Nanobody design against a Priestia megaterium thioredoxin family protein

A tyrosine on an acidic helix was the most distinctive residue of the site on this target, a thioredoxin family protein from Priestia megaterium. A strand and a loop lay nearby. Every structure and binding outcome described here was predicted by computation, and none was measured.

Target sequence: MINITVFTQNNCRNCAPVKLYLNDITPTLENVEFKYVNLDEVLPEVKESYKAKHRLMAAPTILFFRNEHEMARTSGITAIDDFLDCLEYARNAK

Starting nanobody: QVQLQESGGGLVQPGGSLRLSCAASGTPFPVSRMGWYRQAPGKERELVASIRYRRPPEYAESVEGRFTISRDNVKNTLYLQMNSLKPEDTAMYYCRDDNYGSWGQGTQVTVSS

Modelled complex:
């Protein structure tokens, strides 16, 4: 099981294209669970906690967890190109 | 915490060679989108070479055929082999992990007669 958290924000040029891509491929993926978090839809202290805990530097940011351990990440528009590679790595890495 | 440390810079004559190293820790190094960047005095920082998981490397036109990016996934180390160095290659060279937005401190390369 790979847990995937997708951080987005309002006024984010790359968030919509990335979410459309993810929605398109999600039905083809096995043993994954998605969580979407818009940083502008949570309390300000929660937003800052997420940014500090995960060192969120760009939007969107996609984190890949196995057993609550961050295995990989990708961000921005290059996430479309890198997503499947990150997922494969997260499944197979020690 | 992501940490990147460059080494291998120095002074070399035109036509010479140098090999830069970047030791990485705190990243899933094999899947990281990594790159070498450089910044000459008074200029903007520019991408020199980029490497991705299981993809061919990419190079700036100005260095293609002379520079080679590679990595050792056992040592978590990124390399830049620089051959046929020219004075215009003089710059501070930086290692970057694009997935984390992290930079090294840089290593100076000076090509001068």
């Amino acid at each position: 099981m790979i847990n995937i958290t997708v951080f987005t924000q309002n006024n984010c040029r790359n968030c919509a294209p990335v979410k459309l891509y993810l929605n398109d491929i999600t039905p083809t993926l096995e043993n994954v669970e998605f969580k979407y978090v818009n940083l502008d839809e949570v309390l300000p202290e929660v937003k800052e906690s997420y940014k500090a805990k995960h060192r969120l530097m760009a939007a969107p940011t996609i984190l890949f967890f196995r057993n609550e351990h961050e295995m990989a990440r990708t961000s921005g528009i290059t996430a479309i190109d890198d997503f499947l590679d990150c997922l494969e790595y997260a499944r197979n890495a020690k | 915490q992501v940490q990147l440390q460059e080494s291998g810079g120095g002074l070399v004559q035109p036509g010479g060679s140098l090999r830069l190293s970047c030791a990485a820790s705190g990243t899933p190094f094999p899947v990281s989108r990594m790159g070498w960047y450089r910044q000459a005095p008074g200029k903007e920082r520019e991408l020199v070479a980029s490497i991705r998981y299981r993809r061919p490397p990419e190079y700036a036109e100005s260095v293609e055929g002379r520079f080679t990016i590679s990595r050792d996934n056992v040592k978590n180390t990124l390399y830049l082999q620089m051959n046929s160095l020219k004075p215009e290659d003089t710059a501070m060279y930086y290692c970057r992990d694009d997935n984390y937005g992290s930079w090294g401190q840089g290593t100076q390369v000076t090509v001068s007669s």

Numbering runs sequentially along each chain and follows no antibody scheme. In the starting model, binder P28, P30 and V31 of CDR1 lay against that tyrosine, target Y89. Binder arginines 33, 52, 54 and 55 paired with target D82, D85 and E88, while binder N99 and Y100 of CDR3 met the strand at target R73 and E70. Each step made a substitution in the parent sequence, meaning the best design so far, and was compared with it.

Step 1. Swapping in R55T was predicted to leave the nanobody about as good a binder. This CDR2 arginine had formed a salt bridge with target D85, whereas threonine found no lasting contact. Binder R33 also lost its bridge to target D82, but binder R52 gained one to target D81. The neighbouring arginines may have compensated by rearranging. The parent sequence was kept.

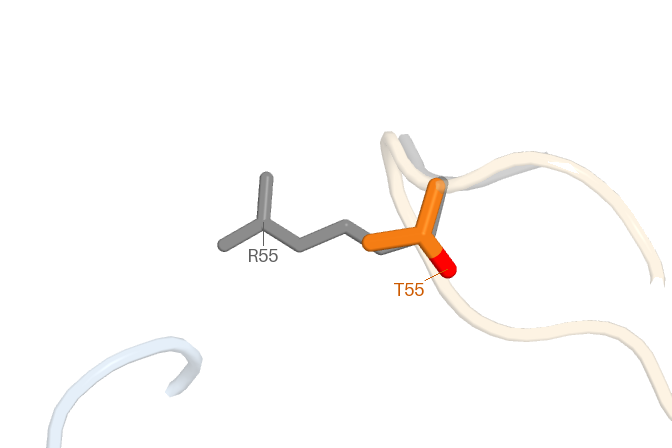
R55T, with the old binder laid onto the new pose and no target residue close enough to draw; close-ups show the old side chain in gray, the new in orange and target residues in blue. The close-ups each come from a single predicted structure, whose polar contacts are dashed; the text goes by what most predictions agree on, which may be fewer bonds.

Step 2. Taken on its own, R54V appeared to disfavor binding in the prediction. The CDR2 arginine had paired with target E88, a bridge that a short, uncharged valine cannot make. The variant could not be placed confidently on the target, so the lost bridge was only a possible cause. Valine was not adopted.

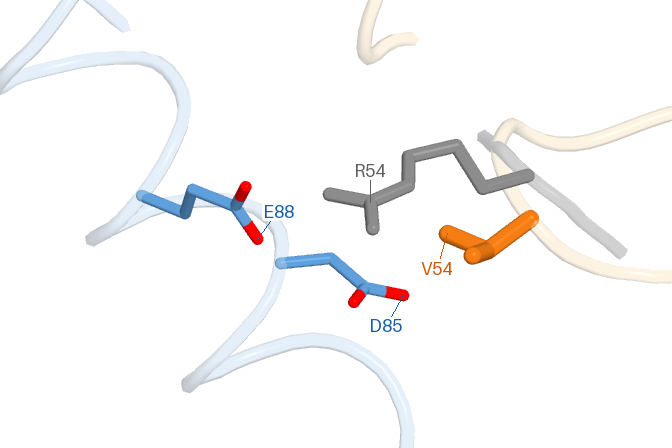
R54V laid onto the earlier design's pose, with target D85 and E88.

Step 3. When R33H was put into the binder, predicted affinity fell. R33, in CDR1, had rested on target T78 and formed a salt bridge with target D82. Histidine is shorter and mostly neutral, so it was probably a poor partner for that aspartate, though no reliable pose emerged to confirm this. Arginine stayed.

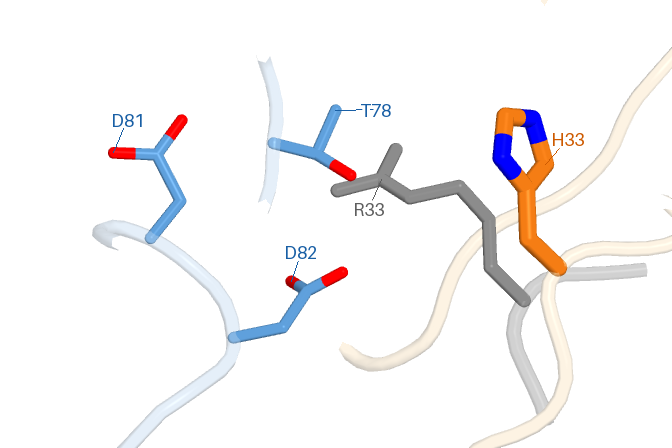
R33H with target T78, D81 and D82.

Step 4. Swapping in V31G gave a weaker predicted binder. The CDR1 valine had packed against target C86 and Y89, and the variant's placement was uncertain. Removing the whole side chain plausibly left this nonpolar patch uncovered and loosened the loop. The parent sequence was unchanged.

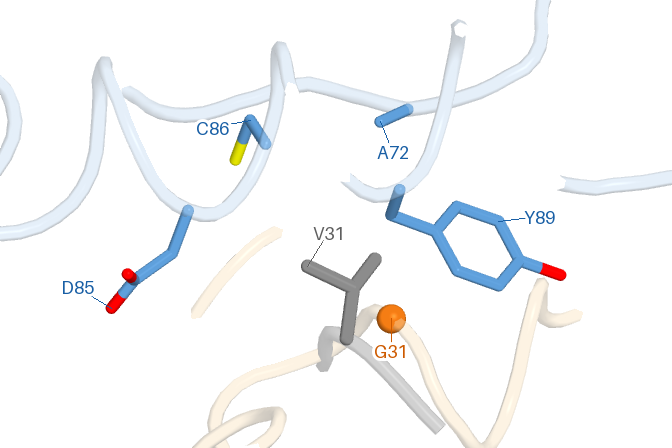
V31G with target A72, D85, C86 and Y89.

Step 5. By itself, N99G appeared to favor binding in the model. The CDR3 asparagine had lain against target R73 and hydrogen-bonded to its backbone. Glycine instead bonded through its own backbone to target S75, as did binder D98, while binder Y100 exchanged its hydrogen bond to target E70 for one to target R55. Losing the side chain may have let CDR3 settle better along the strand. N99G was carried forward.

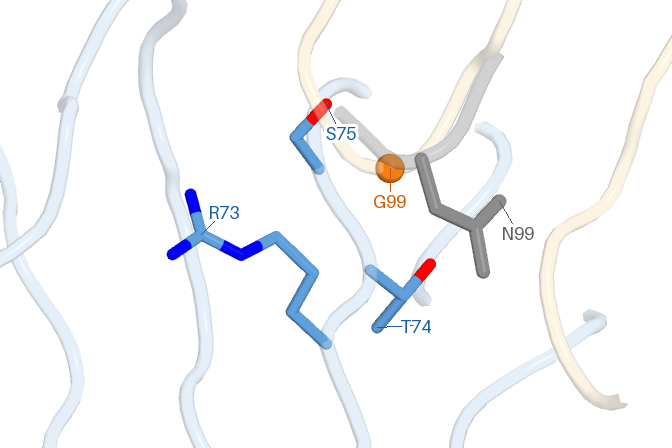
N99G with target R73, T74 and S75.

Step 6. With R54F in the binder, predicted affinity fell sharply. In this parent sequence, the CDR2 arginine no longer had a persistent target contact, so there was no salt bridge to lose. The phenylalanine variant yielded no trustworthy pose, and the contacts did not explain the drop. It was set aside.

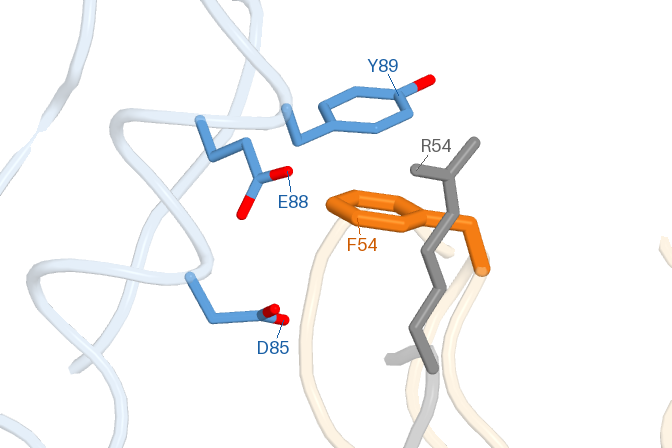
R54F with target D85, E88 and Y89.

Step 7. Introducing S32F left the nanobody a weaker predicted binder. The CDR1 serine had made no regular contact, while phenylalanine packed against target D82, D85 and C86. However, binder V31 lost target A72 and C86, and binder R33 lost target T78. The ring seemed to gain its place at its neighbours' expense, and serine was retained.

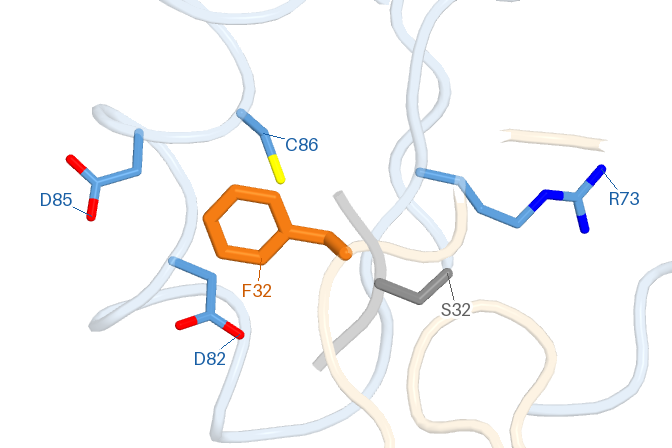
S32F with target R73, D82, D85 and C86.

Step 8. On its own, G99D was predicted to disfavor binding. The CDR3 glycine's backbone bond to target S75 gave way to aspartate packing on target R73, and the pose shifted. Despite some new packing elsewhere, binder R33 lost its bridge to target D82 and binder R52 its bond to the backbone of target D81. Making room for a side chain may have disturbed both. Glycine stayed.

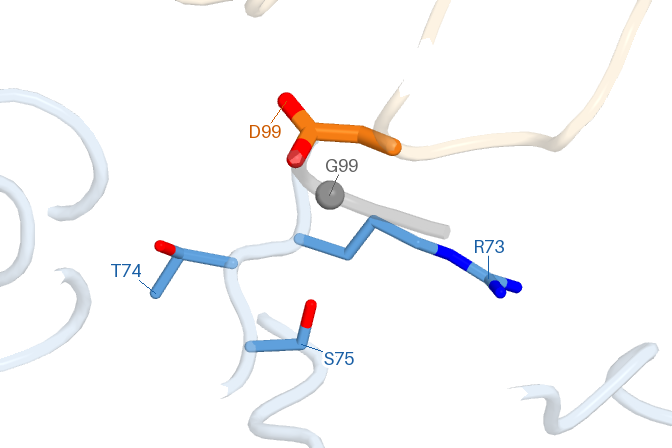
G99D with target R73, T74 and S75.

Step 9. When G26F went into the binder, predicted affinity rose sharply. The CDR1 glycine had only grazed target R55, and phenylalanine made no sustained target contact either. The gains lay elsewhere: binder framework residue V2 packed on target R55 and M57, and binder F29 reached target E70, although binder R33 and D98 each gave up a contact. The effect was presumably indirect, perhaps through the shape of CDR1 and the adjacent N-terminus. The parent sequence became G26F+N99G.

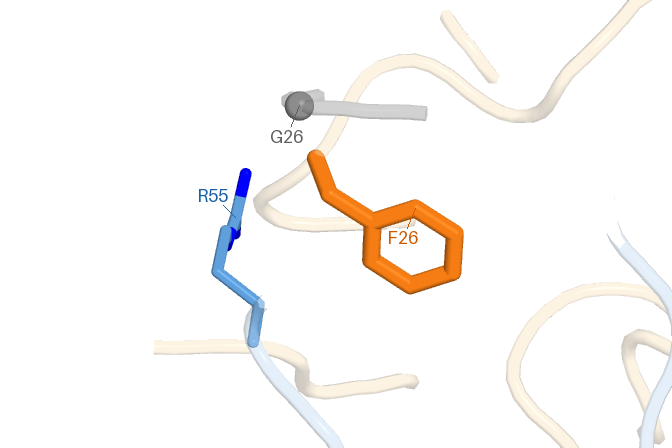
G26F with target R55.

Step 10. Swapping in Y100L produced a much weaker predicted binder. Like the CDR3 tyrosine, leucine packed on target R55 and R73, but binder V2 came away from target R55 and M57, and binder R96 lost its hydrogen bond to target T78. A flat aromatic ring can stack against arginines in a way leucine cannot, which may have mattered more than contact alone. Tyrosine was kept.

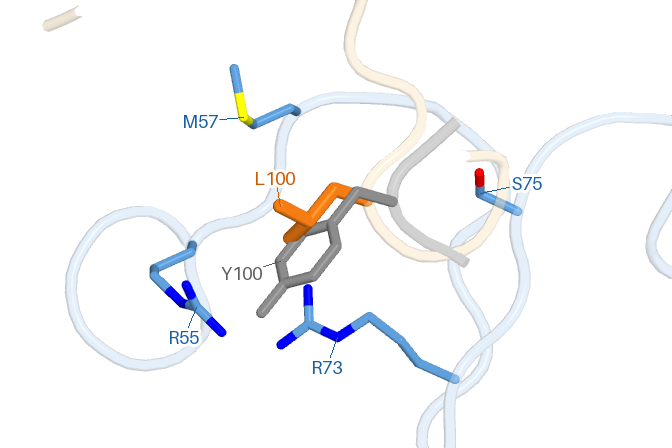
Y100L with target R55, M57, R73 and S75.

Step 11. Tried alone in the new parent sequence, G99D appeared to disfavor binding strongly in the prediction. Glycine had still been bonding through its backbone to target S75, and the aspartate variant had no dependable pose. This agreed with the idea that the CDR3 position had little room for a side chain. The substitution was dropped.

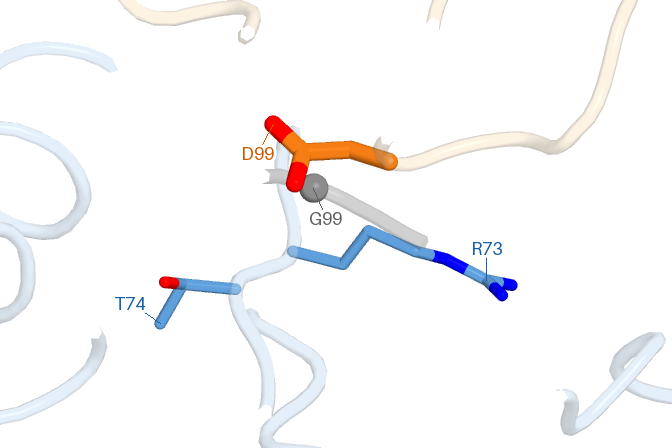
G99D with target R73 and T74.

Step 12. When G99N restored the starting residue, predicted affinity fell steeply. Asparagine kept the backbone bond to target S75 and again packed and hydrogen-bonded at target R73. Among other rearrangements, binder D98 lost its backbone-to-backbone bond with target S75, and binder R96 lost target T78. The alignment of CDR3 on the strand may have counted for more than the added contacts. Glycine remained.

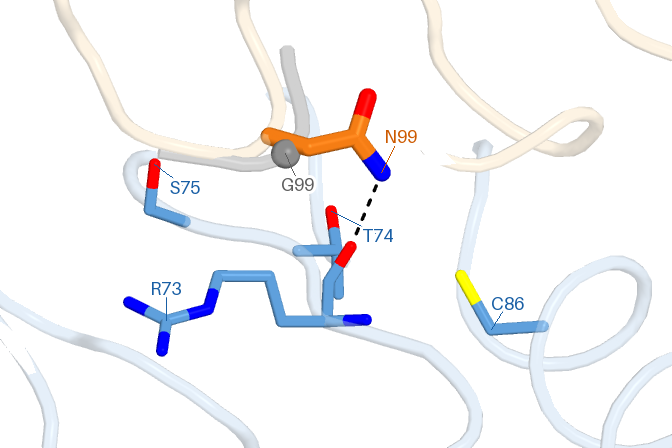
G99N with target R73, T74, S75 and C86.

Step 13. Swapping in G101L made for a weaker predicted binder. This CDR3 glycine had only brushed target A58 and S75, whereas leucine packed on both and on target M57. Binder V2 lost M57 in turn, and the same D98 and R96 bonds broke as in step 12. The added bulk probably nudged CDR3 out of position, and it was not carried forward.

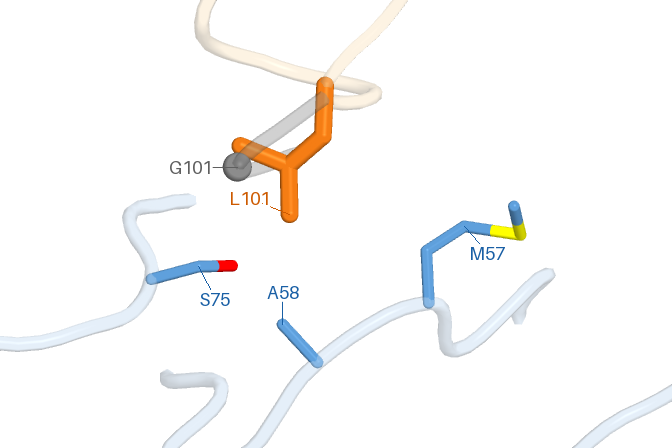
G101L with target M57, A58 and S75.

Step 14. Taken alone, V31F was predicted to disfavor binding heavily. The CDR1 valine had sat among target A72, D85, C86 and Y89. Phenylalanine traded D85 for target R73, while binder P30 lost target Y89 and binder V2 lost target R55. The ring was likely too large for this space between strand and helix. Valine stayed.

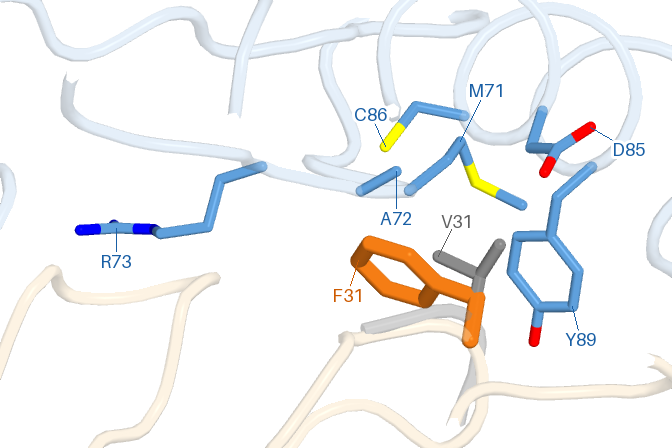
V31F with target M71, A72, R73, D85, C86 and Y89.

Step 15. With G99S in the binder, predicted affinity dropped a long way. Serine packed and hydrogen-bonded at target R73 but lacked glycine's backbone bond to target S75. Binder F29 left target E70 and M71, and binder V2 left target R55, although binder R54 regained its bridge to target E88. Even a small side chain here seemed to unsettle the wider interface. The parent sequence stood.

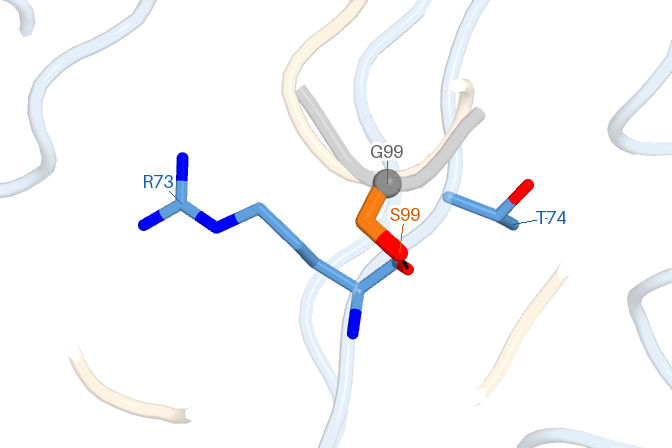
G99S with target R73 and T74.

Step 16. Swapping in R54F, now alongside G26F+N99G, gave a stronger predicted binder. Where the CDR2 arginine had held no steady contact, phenylalanine packed along the helix on target D85, E88 and Y89, a surface offering side-chain carbons and an aromatic neighbour. Binder S32 gained a hydrogen bond to the backbone of target R73, and binder D98 and G101 gained backbone bonds to target S75, while binder R96 lost target T78. The background differed from step 6 only by G26F, which may have established a pose that accommodated the ring. R54F joined the parent sequence.

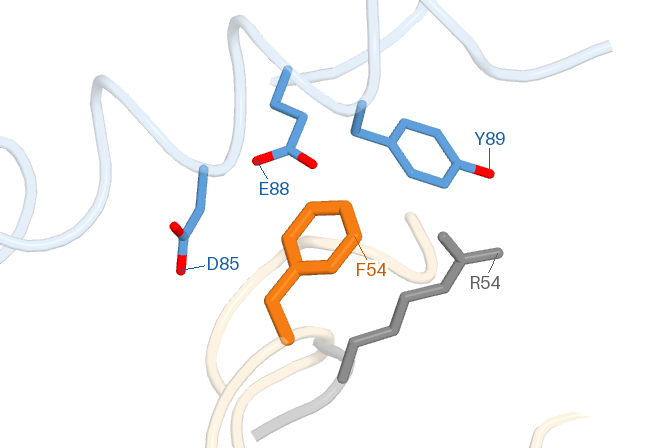
R54F, with the old binder laid onto the new pose, beside target D85, E88 and Y89.

Step 17. On its own, V31A appeared roughly binding-neutral in the model. Alanine gave up valine's contacts with target A72 and D85 but still packed on target C86 and Y89. Together with the glycine and phenylalanine results, this suggested that CDR1 needed a small nonpolar side chain here. With no clear gain, valine was kept.

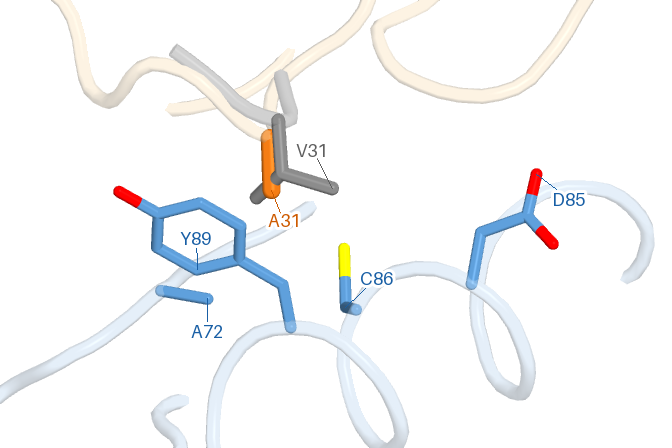
V31A with target A72, D85, C86 and Y89.

Step 18. When S32Q was put into the binder, predicted affinity fell. Serine had hydrogen-bonded to the backbone of target R73. The longer glutamine hardly met that residue, and binder F29 also lost its packing there. As with phenylalanine, a larger side chain seemed to disturb its CDR1 neighbours. Serine remained.

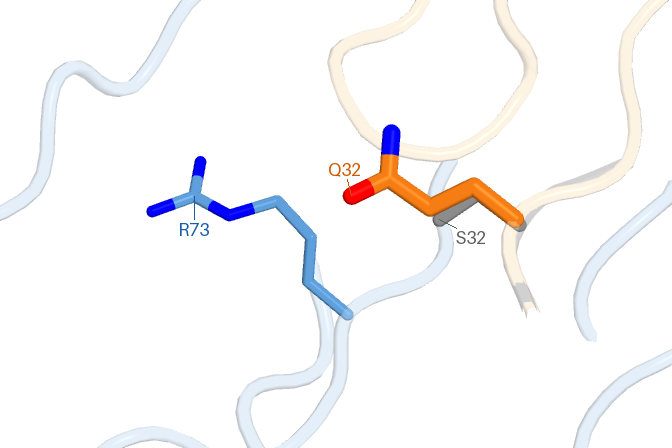
S32Q with target R73.

Step 19. Swapping in Y100E left a far weaker predicted binder. The CDR3 tyrosine had packed on target R55 and R73 and hydrogen-bonded to the former. Despite its complementary charge, glutamate engaged neither and lay on target A58, while binder F29 lost target E70, M71 and A72. As with leucine, the missing ring was a likely cause. Tyrosine was retained.

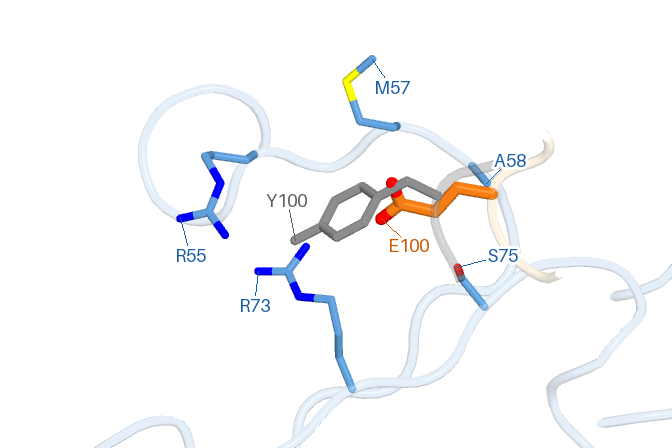
Y100E, with the old binder laid onto the new pose, beside target R55, M57, A58, R73 and S75.

The best design overall was G26F+R54F+N99G, from step 16. It was predicted to bind far better than the starting nanobody, with a confidently modelled interface.

Final sequence: QVQLQESGGGLVQPGGSLRLSCAASFTPFPVSRMGWYRQAPGKERELVASIRYFRPPEYAESVEGRFTISRDNVKNTLYLQMNSLKPEDTAMYYCRDDGYGSWGQGTQVTVSS

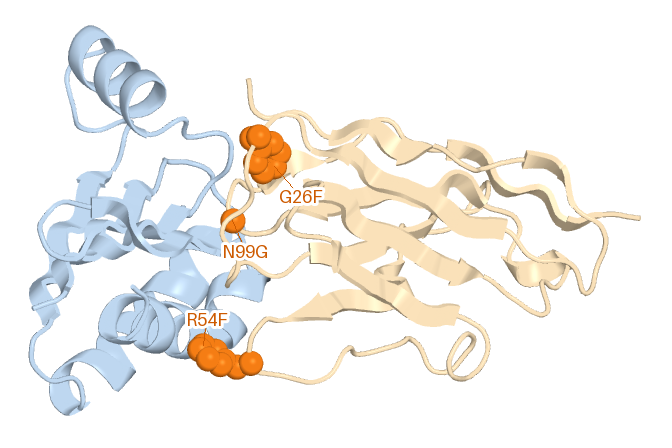
The whole final complex, with the target in pale blue, the binder in pale orange and side chains that differ from the start as orange spheres.

On the target's helix, the predictions favored a small nonpolar side chain, valine or alanine, at binder position 31 against target C86 and Y89. They favored arginine at binder 33, which shared target D82 with binder R52, whereas the bridge from binder R55 to target D85 was dispensable in the starting design. Phenylalanine at binder 54 suited target D85, E88 and Y89, but only with phenylalanine at 26, which itself helped without steady contact.

Along the strand and loop, the predictions favored glycine at binder 99 and 101, with the CDR3 backbone bonding to target S75, serine at binder 32 beside target R73, and tyrosine at binder 100 against target R55 and R73. Binder F29 and V2 completed the interface but were never varied. The changes to avoid were added bulk at binder 31, 32, 99 or 101, removal of the side chain at 31, and loss of the ring at 100, since new local contacts often came at the cost of neighbouring ones.